# Recognizing a Mixed Apolar and Charged Site on a Rhodococcus Glycosyltransferase

A surface that sets an exposed tryptophan near charged side chains poses a double problem: a partner must cover apolar atoms while compensating any charges it removes from water. Such a site, largely helical, lay on a putative glycosyltransferase from Rhodococcus, the target of an 83-residue minibinder.

Target sequence: MALCVLMPVVYRVATPPRTLFMLTDEASGPTVFQNVSLDYISRHYVAAVIVHEDAQLGTRTGPYHVGEFVDRTLTYVSTGEDNSGSTIPQQLVKNIFLFRGEWGVTKIVRKGVEALLAWPFNMIGDRRQLELYLNYAQFGPNLYGVCAASWYYFNRPPWDGNPSDAATLAGLLPLGEDAKRSPGGGVDITSDGQWVVASTVTRARTKVPQRVDEMGGWDGTVETVGILDSASDNNPLDDPDSCSTMPDSVADRLASEGAWWSDQYPS

Starting binder sequence: SKQYSEPELALLAMAKRRKGDEKARVVLNILEDPDPPSNEEMQLIINILRQILEKDAHKFSEEDLQAYRDAIAYYEQQLAENA

This is the structural model for those sequences.
Amino acid sequence: MALCVLMPVVYRVATPPRTLFMLTDEASGPTVFQNVSLDYISRHYVAAVIVHEDAQLGTRTGPYHVGEFVDRTLTYVSTGEDNSGSTIPQQLVKNIFLFRGEWGVTKIVRKGVEALLAWPFNMIGDRRQLELYLNYAQFGPNLYGVCAASWYYFNRPPWDGNPSDAATLAGLLPLGEDAKRSPGGGVDITSDGQWVVASTVTRARTKVPQRVDEMGGWDGTVETVGILDSASDNNPLDDPDSCSTMPDSVADRLASEGAWWSDQYPS
Amino acid sequence: SKQYSEPELALLAMAKRRKGDEKARVVLNILEDPDPPSNEEMQLIINILRQILEKDAHKFSEEDLQAYRDAIAYYEQQLAENA
Repeated sequence: MALCVLMPVVYRVATPPRTLFMLTDEASGPTVFQNVSLDYISRHYVAAVIVHEDAQLGTRTGPYHVGEFVDRTLTYVSTGEDNSGSTIPQQLVKNIFLFRGEWGVTKIVRKGVEALLAWPFNMIGDRRQLELYLNYAQFGPNLYGVCAASWYYFNRPPWDGNPSDAATLAGLLPLGEDAKRSPGGGVDITSDGQWVVASTVTRARTKVPQRVDEMGGWDGTVETVGILDSASDNNPLDDPDSCSTMPDSVADRLASEGAWWSDQYPS
Repeated sequence: SKQYSEPELALLAMAKRRKGDEKARVVLNILEDPDPPSNEEMQLIINILRQILEKDAHKFSEEDLQAYRDAIAYYEQQLAENA
């Protein structure tokens, strides 16, 4: 009990090497992941995730609205439907500490644990929560974090992310385990079996820019969580840990897939 | 309230009859949104309908197939006007 509550506080400064979510990924092959500091993550990526996943992260007191959580729980118990999204603190608890899997009673217990542990996670601050989220979110089978995703899909470091790629990544978040790369780069939104991913990605490409504009642009959006710089302000080429070079795990996976890059994704 | 063209009304009705189908649910999600579809969403609908016409034509009456073709033509015209 005390150790489980203290672990989120430790992650205020420490980076977990692996998460339970990564270890329970059912896809075959090695985990593709490299940690990157928030200092080297495009503010377009940050803004897109905020507006798509938790627009109230920087303005809300506490990790979620308790009334909405109770309503969501009552709806799930009575109908089996889960009609609202989790906040970023709740998603962090799931991604770092909890199992995949949705058994009825087990799901209720799991959501209860997420809700309790989200309070200690909320205390680590908005910047650190975003940093952990962007590093441990799933963007494909065995593919985690914006460093790996930016290189794998777009052939660019995460500090060089543009608004369109940011909206695309946000659209993958509900369906990270189902996402696939196109042979020439980018997310596959055209093959059979990818129509749901296509729907969420095209919707995000439409809605994310609108919601970012409504919050005052990407800079106004990230200001709500106390970010006043861009990734280039932090001199990413001066730091070997800035994800400025494609991670070996990404390169190995691209080679194993016979991947190539169309002219849309120049180096 | 959102206004639909005649090809869109027909497409909406057909997609509602096939709610269990993944392609139909994607089309419904786009059409039932209060906002008009973006150019990319119109192209996604066109791509889905062309695949239906190519691979699943045997599952539909000629009237239904013509409704799909009319919807494709409608969205192609909308994309051309937006170019």

The target presented Trp195 and Val196 near Asp192 at one end of the site, the smaller Ala198, Ser199 and Thr202 in the middle, and Arg203, Arg205 and Lys207 at the other end. All structures and outcomes here came from computational prediction, with no assay behind them. Each mutant was made from, and compared with, the incumbent, the best design up to that point.

## E22L

Carrying E22L, the binder formed a weaker predicted interaction with the target than the incumbent did. Glu22, in binder helix 2, had rested against target Trp195 and Val196. The mutant could not be placed reliably, so its contacts did not explain why an apolar residue suited these neighbours less well.

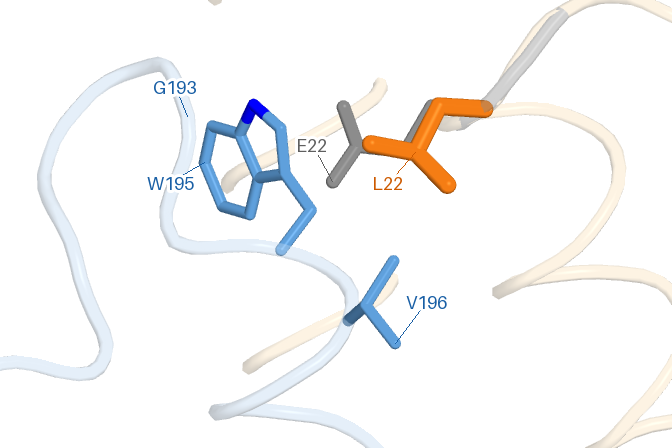
E22L is overlaid on the incumbent's pose near target Trp195 and Val196, with the old side chain gray, the new one orange and target residues blue. Only one of the repeated predictions is pictured each time, with dashes for its possible hydrogen bonds; a bond that most other predictions lack is treated as absent in the text.

## L44D

Swapped into the incumbent, L44D severely impaired predicted binding. Leu44, in binder helix 3, had lain against target Trp195, Ala198 and Ser199. No dependable complex emerged with aspartate, probably because it removed apolar surface and brought a charge into a sheltered position.

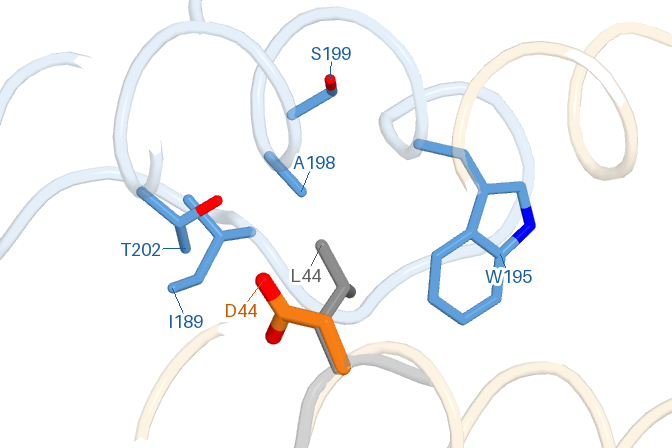
L44D is overlaid on the incumbent's pose beside target Trp195, Ala198 and Ser199.

## E22P

Against the target, E22P made for a worse predicted binder, and its binding geometry was uncertain. Proline can disturb a helix, but since leucine had also lost ground, glutamate itself may have suited the edge of target Trp195 and Val196, offering methylene groups for contact and a polar tip for water.

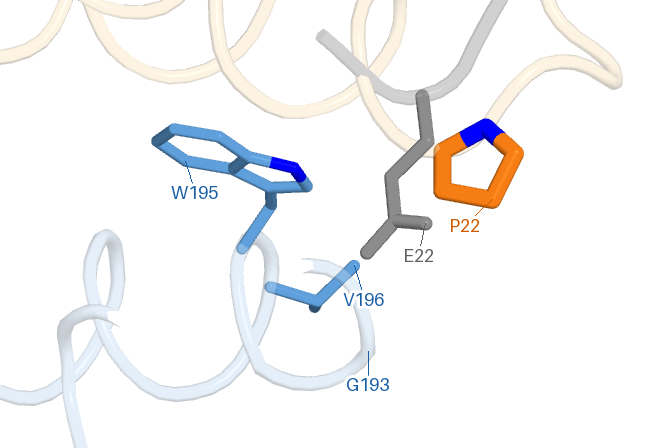
E22P is shown with target Trp195 and Val196.

## L44S

Following L44S, the modelled complex was far less stable, with no well-defined arrangement. Serine is neutral, so charge alone could not account for the losses at this position. The likelier common cause was removal of leucine's bulk from target Trp195, Ala198 and Ser199.

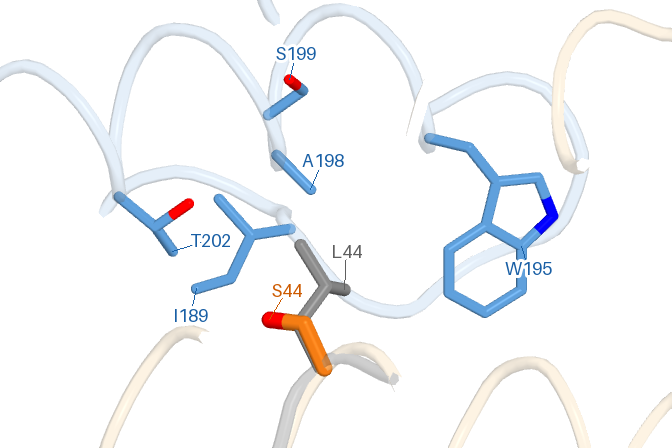
L44S is superimposed on the incumbent's pose near target Trp195, Ala198 and Ser199.

## Q51S

Given Q51S, the binder was expected to bind the target far better, and this mutant became the incumbent. Gln51, in binder helix 3, had hydrogen-bonded to target Asp192 and Trp195 while leaning on the tryptophan. Serine kept the packing without the hydrogen bonds. The contacts alone did not explain the gain, although a shorter side chain may have eased crowding beside the indole ring.

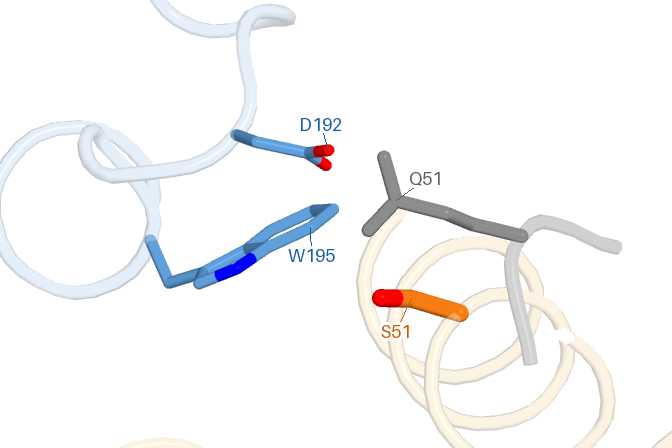
Q51S is shown with target Asp192 and Trp195.

## L44G

When L44G was applied, computed binding fell sharply. Glycine left no side chain where leucine had met target Trp195, Ala198 and Ser199, and the binder's placement became unreliable. Lost apolar packing again seemed responsible, perhaps compounded by a more flexible helix.

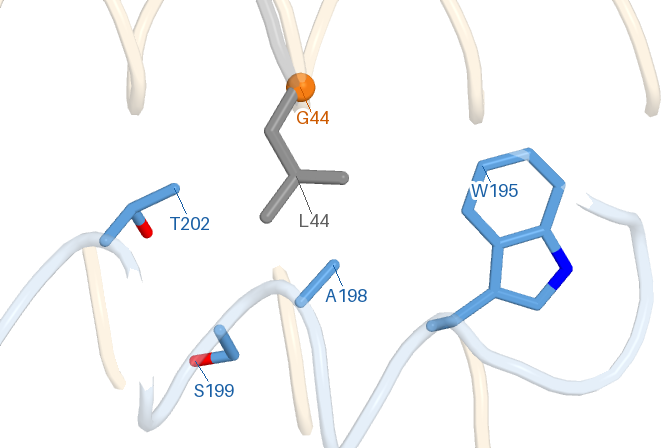
L44G is laid onto the incumbent's pose beside target Trp195, Ala198, Ser199 and Thr202.

## E40V

With E40V, the binder's predicted interaction was far weaker than the incumbent's. Glu40, in binder helix 3, had touched target Thr202 and formed a salt bridge with Arg205. Valine preserved only the threonine contact.

Elsewhere, binder Glu22 gained packing against target Trp195 and a hydrogen bond to the Val196 backbone, and binder Glu41 settled against target Thr202. These additions apparently could not make up for the missing ion pair.

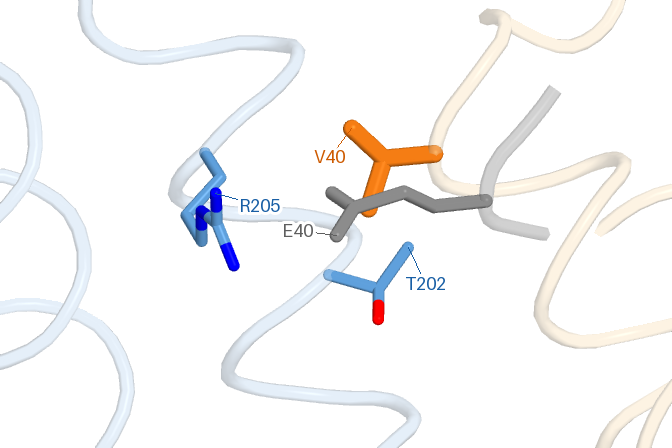
E40V is shown with target Thr202 and Arg205.

## K55D

Introduced into the incumbent, K55D left predicted binding essentially unaltered and was not retained. Lys55, in binder helix 3, had formed a salt bridge with target Asp192, whereas aspartate put a like charge nearby. Tolerance of this reversal suggested that the pair contributed little, as can happen when water screens charges at an interface rim.

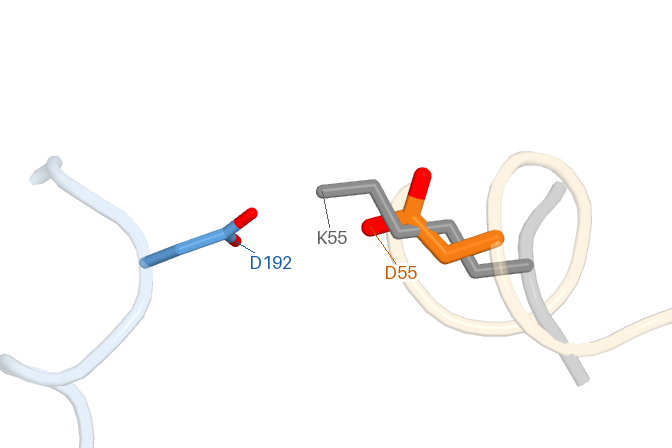
K55D is shown with target Asp192.

## E41Q

E41Q made for a better predicted binder and joined Q51S in the incumbent. Glu41, in binder helix 3, had only grazed target Thr202 and Arg203. Glutamine brushed these and Thr206, while binder Ser38 lost its packing against that threonine. Such marginal changes offered no clear explanation, though a neutral amide may have been cheaper to dehydrate than a poorly paired carboxylate.

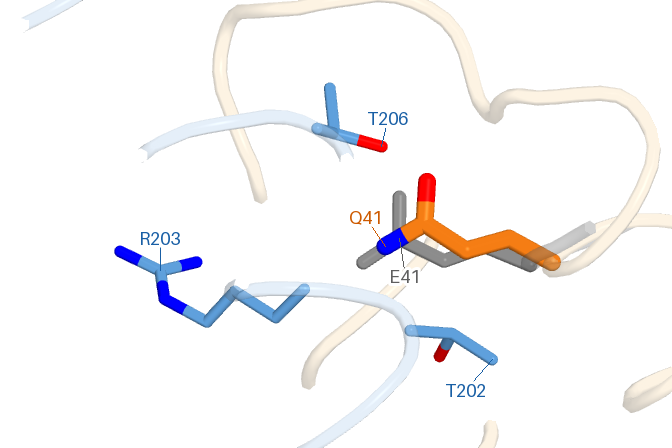
E41Q is shown with target Thr202, Arg203 and Thr206.

## E40R

After E40R, the complex was predicted to be much less stable. Binder Glu40 had lain against target Thr202 and Arg205, pairing with the latter's charge. The mutant had no trustworthy docking geometry. Like valine, arginine removed the carboxylate, and it may also have repelled Arg205.

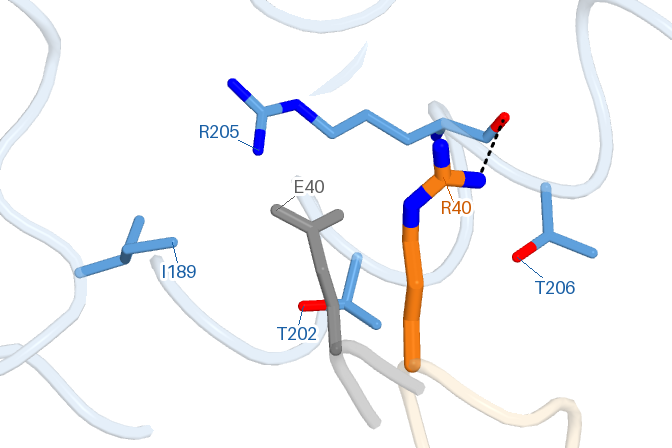
E40R is shown with target Ile189, Thr202, Arg205 and Thr206.

## I48W

Once given I48W, the binder was expected to bind far worse. Ile48, in binder helix 3, had packed against target Trp195, and the mutant's position remained unresolved. Although aromatic rings can stack favorably, an added indole was probably too large for the space that isoleucine had filled.

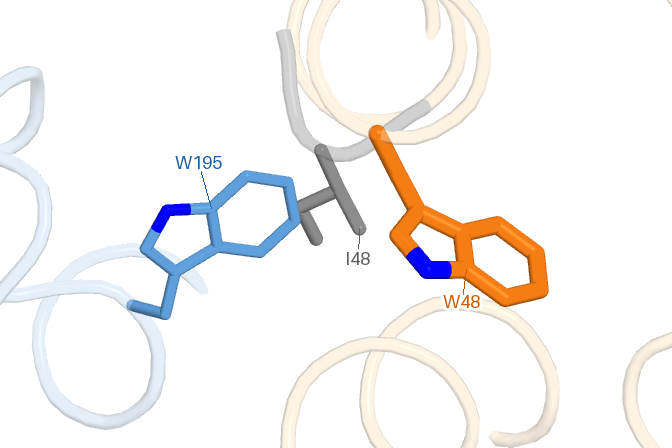
I48W is shown with target Trp195.

## D33L

With D33L applied, predicted binding dropped steeply. Asp33, in a binder loop, had made salt bridges with target Arg203 and Lys207. No reliable complex was obtained with leucine, which presumably left this cationic patch short of a counter-charge.

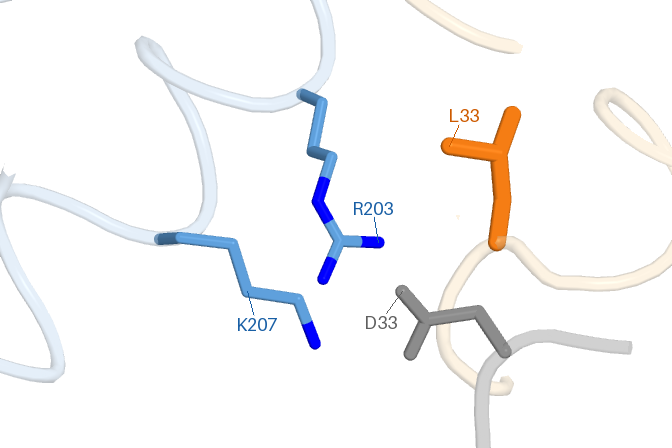
D33L is overlaid on the incumbent's pose near target Arg203 and Lys207.

## V26E

Bearing V26E, the binder formed a much weaker modelled interaction than the incumbent. Val26, in binder helix 2, had nestled against target Trp195, Val196 and Ser199. The mutant could not be positioned with confidence, plausibly because this largely apolar patch offered a carboxylate little in exchange for its water.

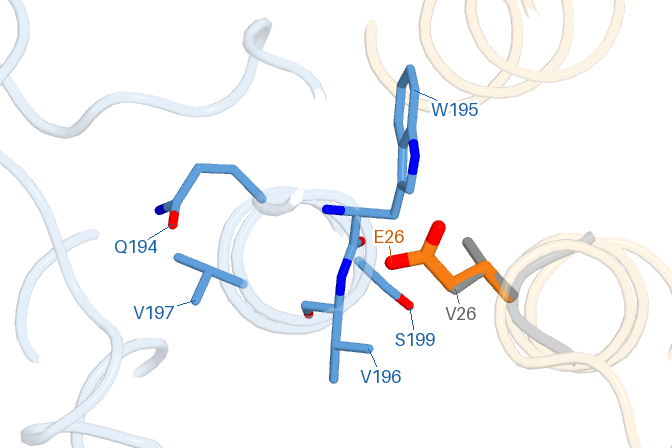
V26E is superimposed on the incumbent's pose beside target Trp195, Val196 and Ser199.

## L44N

Placed in the incumbent, L44N greatly impaired computed binding and left the binding mode uncertain. Asparagine approaches leucine in size but is polar. Together with aspartate, serine and glycine, it suggested that the surface around target Trp195, Ala198 and Ser199 called for hydrophobicity as well as volume.

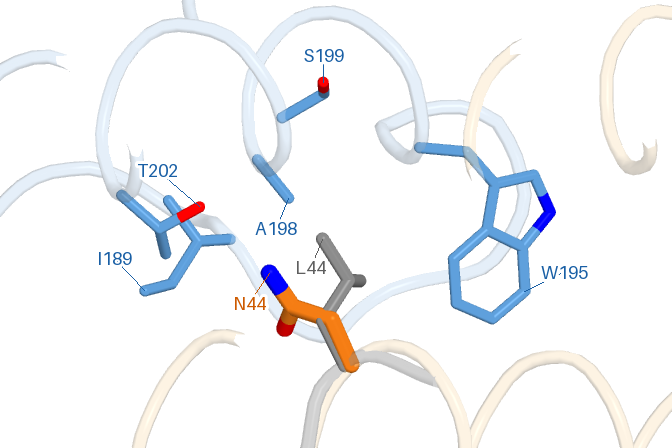
L44N is laid onto the incumbent's pose near target Trp195, Ala198 and Ser199.

## K23L

Against this target, K23L yielded a worse binder in the prediction. Lys23, in binder helix 2, had contacted target Trp195, and leucine did likewise. However, binder Val26 and Ser51 both lost their packing against that tryptophan. The branched side chain may have kept its own contact at the expense of the surrounding fit.

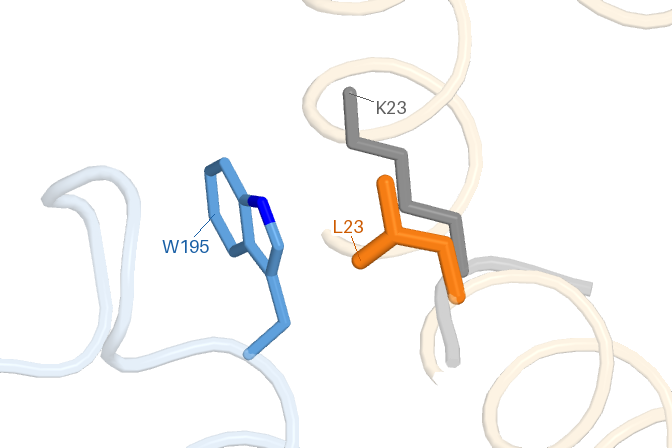
K23L is shown with target Trp195.

## Y68I

Following Y68I, the modelled complex was more stable, and the mutation was kept. Neither tyrosine nor isoleucine at this position in binder helix 4 made a persistent contact with the target.

The interface nevertheless shifted. Binder Gln41 gained packing against target Thr202, while target Asp192 gained a hydrogen bond from binder Ser51 and packing from Lys55. Binder Val26, Glu40 and Ser51 lost packing against target Ser199, Arg205 and Trp195, respectively. An indirect adjustment of the binder's helices was plausible, but the contacts did not establish the cause.

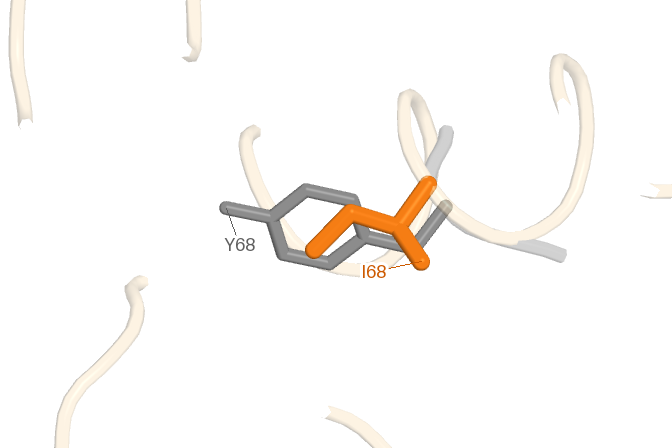
Y68I is shown with no target residue near enough to be drawn.

## Q51S/E41Q/Y68I

The best design overall carried Q51S/E41Q/Y68I. Its interface was modelled with confidence, and it was predicted to bind far better than the starting design.

Final binder sequence: SKQYSEPELALLAMAKRRKGDEKARVVLNILEDPDPPSNEQMQLIINILRSILEKDAHKFSEEDLQAIRDAIAYYEQQLAENA

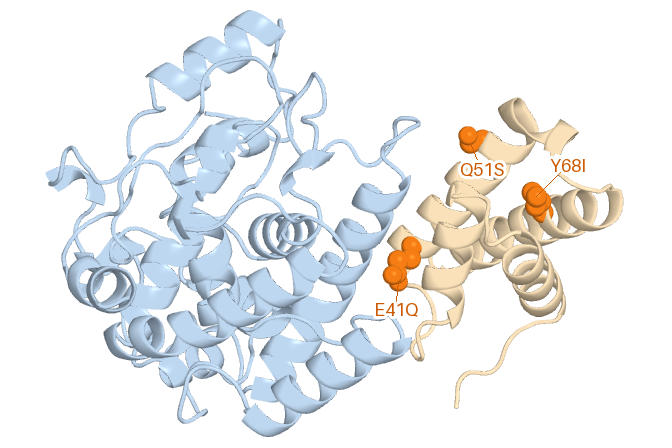
The whole final complex is shown with the target pale blue, the binder pale orange and the Q51S/E41Q/Y68I side chains as orange spheres.

## What the target asked of a binder

The predictions favored moderately sized aliphatic side chains around target Trp195, supplied by binder Val26, Leu44 and Ile48. Charge at 26, polar residues or glycine at 44, and tryptophan at 48 were all strongly disfavored. Added hydrophobicity was no general remedy, since binder Glu22 and Lys23 each fared better than leucine, and Glu22 also better than proline.

At the basic end, the predictions favored carboxylates in particular places: binder Asp33 facing target Arg203 and Lys207, and binder Glu40 facing target Arg205. Apolar replacements at either position, or charge reversal at 40, were changes to avoid. Binder Asp35 and Ser38 also made polar contacts, with target Lys207 and Thr206 respectively, but were never varied.

Other polar contacts seemed more dispensable. The binder tolerated either charge at 55, and the predictions preferred neutral glutamine at 41, small serine at 51 and, away from the interface, isoleucine over tyrosine at 68.